The target is the NTF2 domain of nuclear RNA export factor 1 from Caenorhabditis elegans.

Target sequence: LVEQFVTSYFDFYDGPDGQRTRRNLHNAYDADASTFSLTIEHLRGSSHARHHNDECFAQYAGVSHNVLKQERFARHRASRSARGAMDIAVALSKLPTSSHMRDTFIVDVFLQSNDLLGFTVQGLFCDGDLTQTPSPSFFSRSFLVSPRENDSVAVISDQLFI

Starting binder, a 91-residue miniprotein: SFDFDEEIEYLEDHLDFLQDFLRQVREARMRRKLRGIIRKIRRQIRALRRGKRAGYASPRLQRDLERVIRQMNQVMQDLQAHQAREARRRQ

All structures and outcomes here are computed predictions, with no experimental test behind them.

The first candidate puts E7Y, Y10D and E66Y into the binder, and its predicted engagement with the target fades. Positions 7 and 10 lie on helix 1, and position 66 on helix 3. Neither design can be placed reliably on the target, so contacts cannot explain the drop. The starting binder remains the template, meaning the best design so far, from which each candidate is made and against which it is judged.

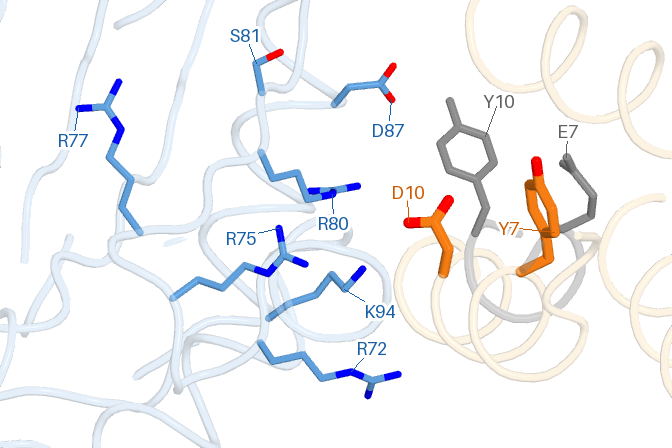
Binder mutations Y10D and E7Y with target residues including R72, D87 and K94, the old side chains in gray, the new in orange and the target's in blue. In every panel, a dashed line is a polar contact in that particular model; a bond that most other predictions lack is treated as absent in the text.

In the H14N candidate, recognition of the target is predicted to be poorer. The binding mode is still uncertain. Asparagine is smaller than histidine and tends to sit poorly in helices, so helix 1 may lose useful surface or some stability. The template keeps H14.

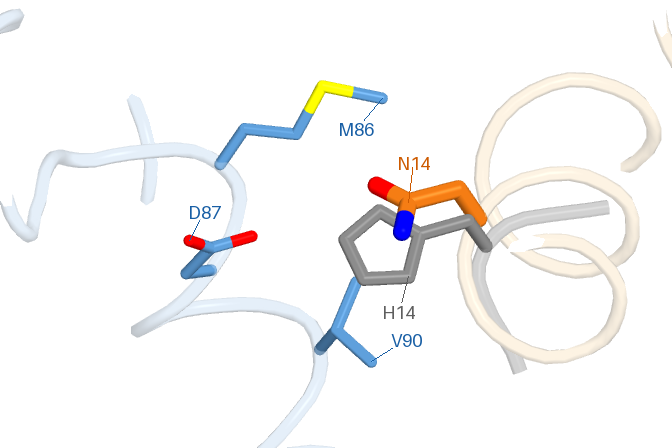
Binder mutation H14N with target M86, D87 and V90.

With E9N and F17N on helix 1, computed affinity roughly matches the template's. A charge and an aromatic ring give way to small amides, but neither design docks convincingly, so the tie says little about their worth in a formed interface. Neither mutation is kept.

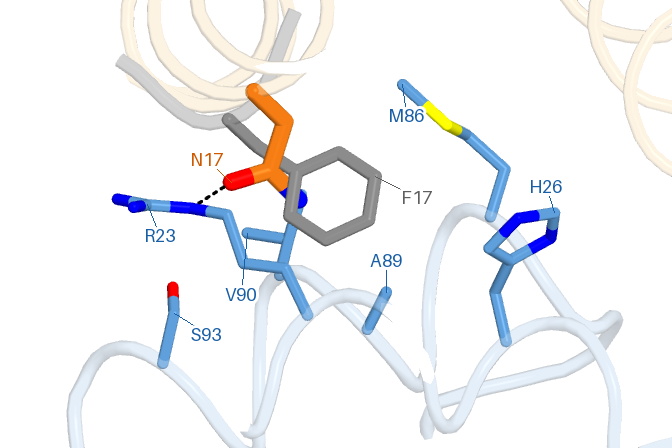
Binder mutation F17N with target residues including R23, H26, M86 and V90.

The next candidate pairs F21H with M76A, and its modelled engagement intensifies greatly. The binder now takes a well-defined position on the target. On helix 1, H21 hydrogen-bonds to the backbone of target R23 and rests against target N24 and H26. On helix 3, A76 lies against target M86.

Histidine keeps a flat ring while adding a hydrogen-bonding ability that phenylalanine lacks, which plausibly suits this polar patch. Alanine may leave room for target M86 where a longer methionine would crowd it. The gain cannot be assigned to either mutation alone, and both enter the template.

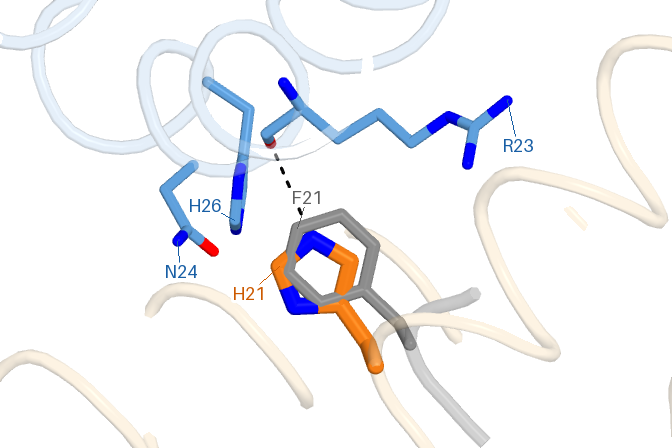
Binder mutation F21H with target R23, N24 and H26.

In the E6D candidate, predicted recognition is essentially unchanged. On helix 1, either acid lies against target H76 and R77 and hydrogen-bonds to the latter's backbone, so the shorter side chain appears to do the same job. Elsewhere, binder D3 and L18 pick up target H76 and M86 respectively, while binder Q80 leaves target A31. The template stays as it is.

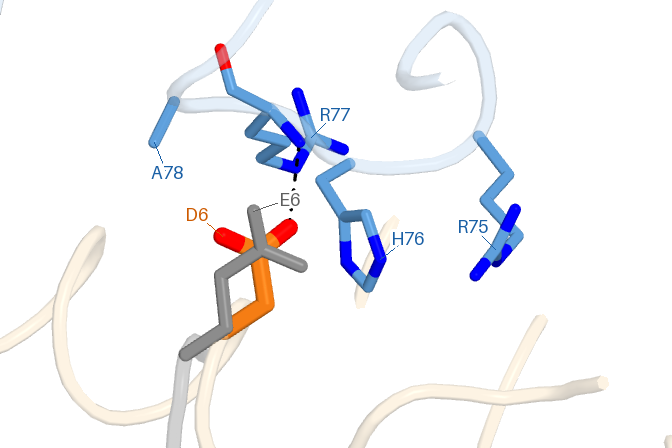
Binder mutation E6D with target R75, H76, R77 and A78.

With Q77R on helix 3, computed affinity rises slightly over the template's. The glutamine's hydrogen bond to target D32 becomes a salt bridge from the arginine, and pairing opposite charges is a reasonable source of the small gain. Binder E6 meanwhile loses its hold on target H76 and R77. Q77R is carried forward.

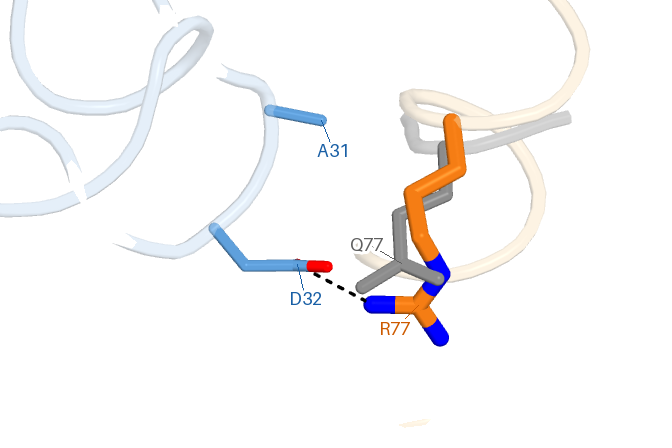
Binder mutation Q77R with target A31 and D32.

For the candidate carrying F17W and Q83N, engagement is expected to weaken. Binder F17, on helix 1, nestles among target R23, H26, M86, A89 and V90, and tryptophan keeps these neighbors except R23. Binder Q83, on helix 3, hydrogen-bonds to target H26 and N27, whereas the shorter asparagine reaches only N27.

Binder D13, D20 and H21 also lose packing, which suggests that the larger ring nudges helix 1 out of its seat. That, the missing hydrogen bond or both could account for the decline. The template retains F17 and Q83.

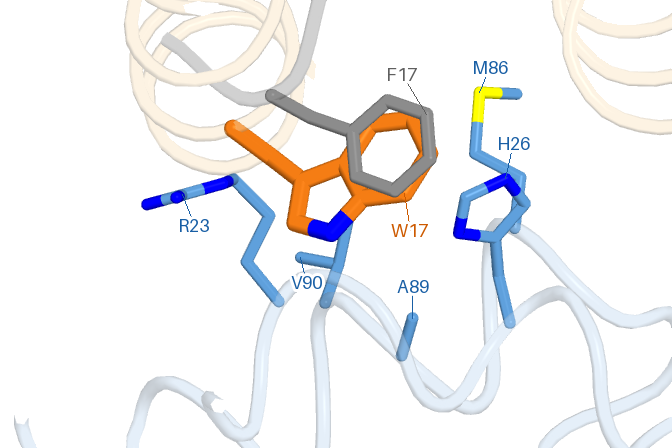
Binder mutation F17W with target R23, H26, M86, A89 and V90.

In the R26T candidate, modelled recognition stays about the same. This binder position is in a loop, where neither residue makes lasting contact with the target, consistent with a neutral result. A close approach of like charges, between binder R23 and target R23, disappears without evident benefit. The mutation is set aside.

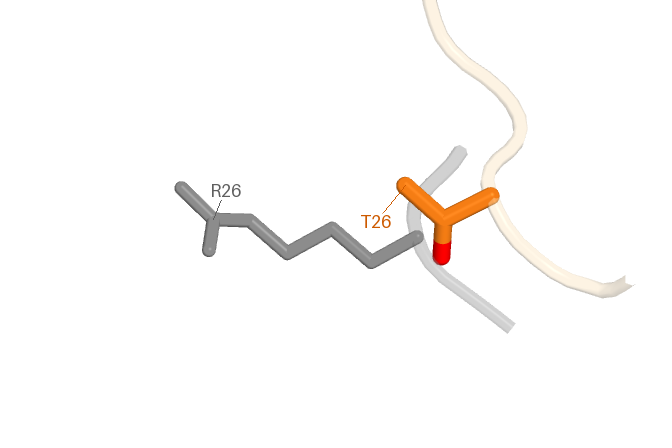
Binder mutation R26T, with no target residue near enough to be drawn.

With E6D, D16I and L18F together on helix 1, predicted affinity increases relative to the template. Binder L18 only grazes target M86, while F18 packs against it, and aromatic rings generally associate well with methionine. Position 16 just brushes target R23 as either aspartate or isoleucine. Position 6 trades a glancing contact with target R80 for one with target K69.

The surrounding interface adjusts too. Binder D20 gains a salt bridge to target R23, and binder R77 and L79 settle against target A31 and H26 respectively, while binder D13 comes away from target V90 and binder H21 from target H26. Fuller packing around the methionine is an appealing explanation, and E6D alone is neutral on an earlier template, but no candidate separates L18F from D16I. All three mutations join the template.

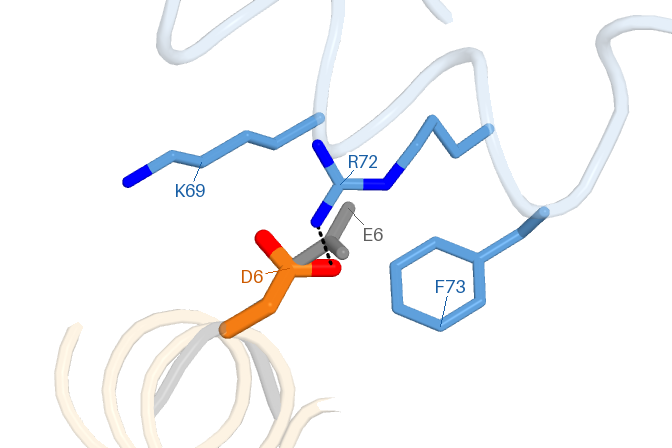
Binder mutation E6D, with the old binder laid onto the new pose, near target K69, R72 and F73.

The candidate with D6E, R39D and Q62R is predicted to hold its engagement steady. Where binder D6 skims target K69, the longer glutamate forms a salt bridge with it, along with a backbone hydrogen bond to target R72. Binder E7 also pairs with target R72. Positions 39, on helix 2, and 62, on helix 3, have no stable contact before or after. The new salt bridges may be too exposed to water to add much, and none of the mutations is kept.

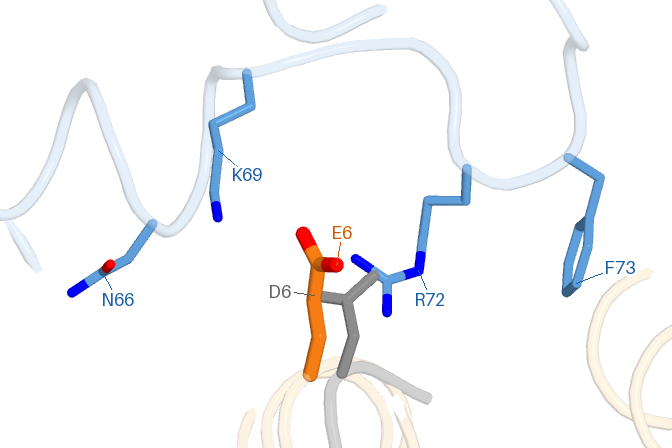
Binder mutation D6E with target N66, K69, R72 and F73.

In the I16E candidate, computed recognition is on a par with the template's. Glutamate turns a marginal contact between this helix 1 position and target R23 into a salt bridge, but binder D20 loses its own bridge to that arginine. One acid seems simply to take over from the other. Elsewhere, binder E7 gains a bridge to target R72 as binder E9 loses one to target K94. The template keeps I16.

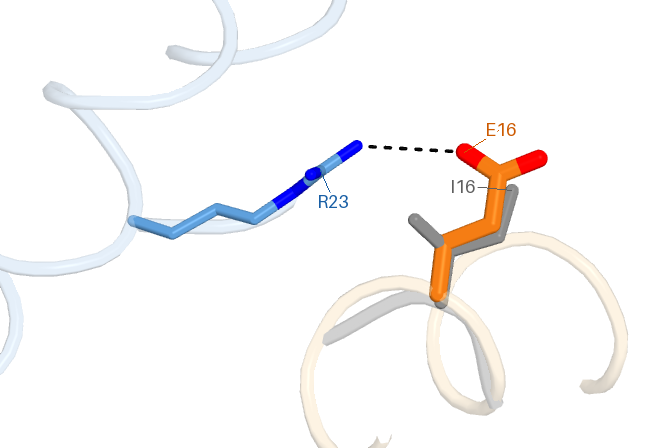
Binder mutation I16E with target R23.

With Q24H and R77N on the binder, predicted affinity falls below the template's. On helix 1, Q24 hardly reaches target N24, whereas H24 lies against target R23 and hydrogen-bonds to it. This coincides with the loss of the bridge from binder D20 to that arginine, and of binder H21's contact with target N24. On helix 3, N77 reduces the salt bridge with target D32 to a hydrogen bond and no longer touches target A31.

Losing the charge at position 77 probably contributes, given the slight benefit of Q77R, though the disturbance around target R23 may matter as well. Both mutations are dropped.

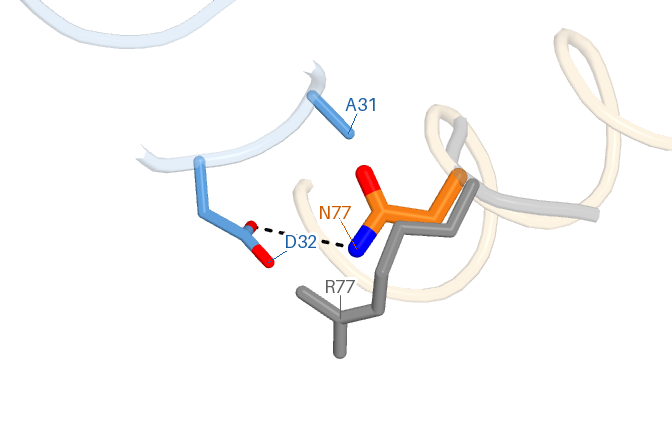
Binder mutation R77N with target A31 and D32.

The Q83Y candidate's modelled engagement remains about level. On helix 3, glutamine's hydrogen bonds to target H26 and N27 give way to a tyrosine resting on N27, and binder D20 loses its bridge to target R23. Ring packing, perhaps with new contacts from binder D6 to target H65 and N66, may make up the difference. Q83 stays in the template.

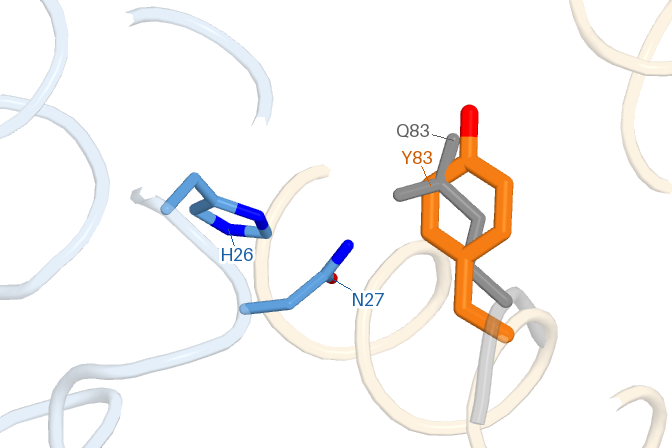
Binder mutation Q83Y with target H26 and N27.

In the candidate with D6W and E7F, predicted recognition is neither better nor poorer. The original acids, early in helix 1, have little or no contact with the target. W6 spreads over target K69, E71 and R77 and hydrogen-bonds to the backbone of target N66, while F7 meets target F73. The contacts do not explain why this extra surface brings no gain, although this end of the binder changes partners often and may be only loosely seated. The template is unchanged.

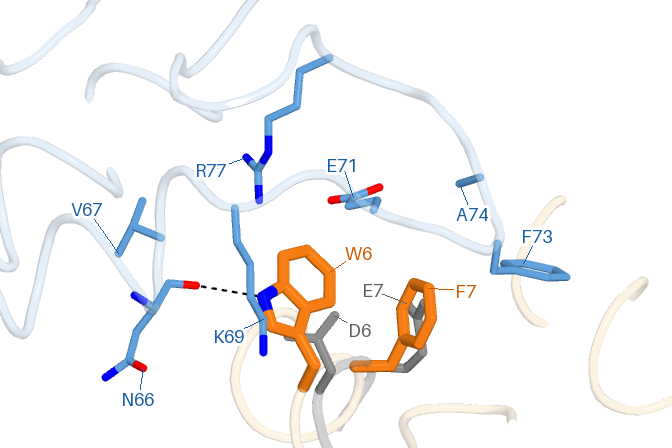
Binder mutations D6W and E7F with target residues including N66, K69, E71, F73 and R77.

With D13Q on helix 1, expected affinity is close to the template's. The aspartate lies against target K94 and forms a salt bridge with it, while glutamine only skirts target V90 and K94. Binder E9 loses its bridge to the lysine too. Either these charge pairs contribute little, or new contacts from binder D3 and D6 to target R75 and H76 compensate. D13 is retained.

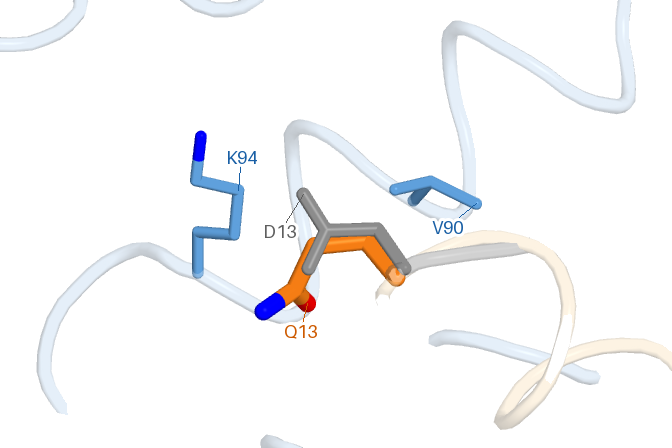
Binder mutation D13Q with target V90 and K94.

The E9W candidate's engagement is predicted to change little. On helix 1, glutamate hydrogen-bonds to target N66 and pairs with target K94, whereas tryptophan leans on target N66 and V67. This looks like an even exchange of polar contacts for packing, and again suggests that a bridge to the lysine is replaceable. The template keeps E9.

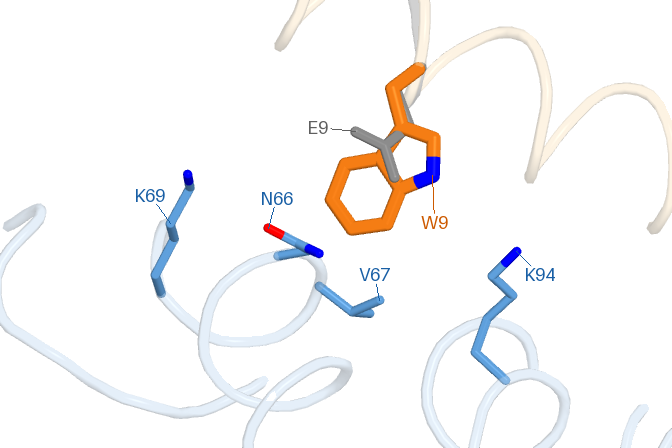
Binder mutation E9W with target N66, V67, K69 and K94.

In the candidate with D6Q, H14R and H21W, all on helix 1, computed recognition is poorer. Position 6 moves from a faint contact with target K69 to packing against target E71. R14 preserves histidine's contacts with target M86 and V90 and turns its hydrogen bond to target D87 into a salt bridge, but binder Y10 loses its hold on that aspartate. W21 touches target N24 and N27 but lacks histidine's hydrogen bond to the backbone of target R23, and binder D20's bridge to that arginine also goes.

Since position 6 tolerates varied side chains, the larger residues at 14 and 21 are the likelier causes, though their effects cannot be separated. None of these mutations is adopted.

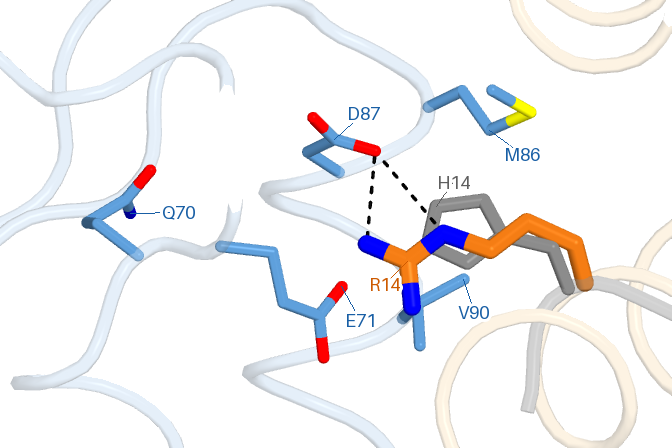
Binder mutation H14R with target residues including M86, D87 and V90.

The best design overall is the template carrying E6D, D16I, L18F, F21H, M76A and Q77R. It is predicted to bind far better than the starting binder, with a confidently modelled interface.

Its sequence: SFDFDDEIEYLEDHLIFFQDHLRQVREARMRRKLRGIIRKIRRQIRALRRGKRAGYASPRLQRDLERVIRQMNQVARDLQAHQAREARRRQ

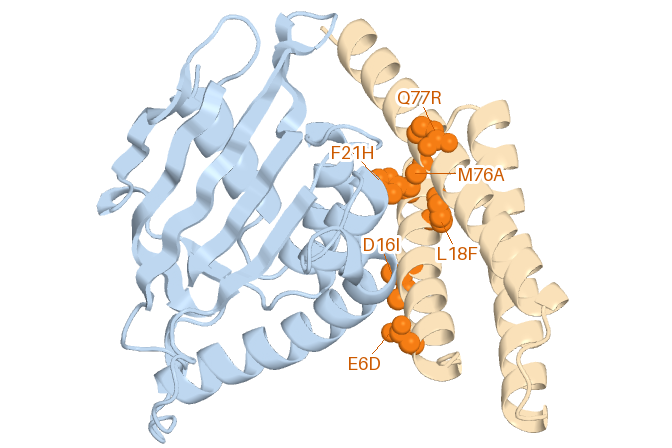
The whole final complex, with the target in pale blue, the binder in pale orange and the side chains that differ from the start as orange spheres.

The predictions favor a binder whose helices 1 and 3 enclose target M86 with closely fitting, mostly nonpolar side chains. Binder H14, F17, F18, M72 and A76 all touch it, and H14 and F17 extend over target V90. The largest predicted gain comes with a small residue at binder position 76 together with histidine at 21, a compact polar ring that bonds to the backbone of target R23. An aromatic ring at 18 is part of a further improvement.

Around this core, the models favor complementary polar groups, most directly a positive charge at binder position 77 opposite target D32. In the best design, binder Y10 and H14 also hydrogen-bond to target D87, binder D20 pairs with target R23, and binder Q80 bonds to the backbone of target H26 and Y29. Binder position 83, beside target N27, accepts glutamine or tyrosine. The acids facing target K94 are individually replaceable, and extra contacts from binder positions 6, 7 and 16 bring no predicted gain.

The predictions argue against the pairing of F21 with M76 on the binder, and against asparagine at 14. More tentatively, because these mutations come in groups, they disfavor tryptophan at 17 or 21, arginine at 14, and a short asparagine at 77 or 83.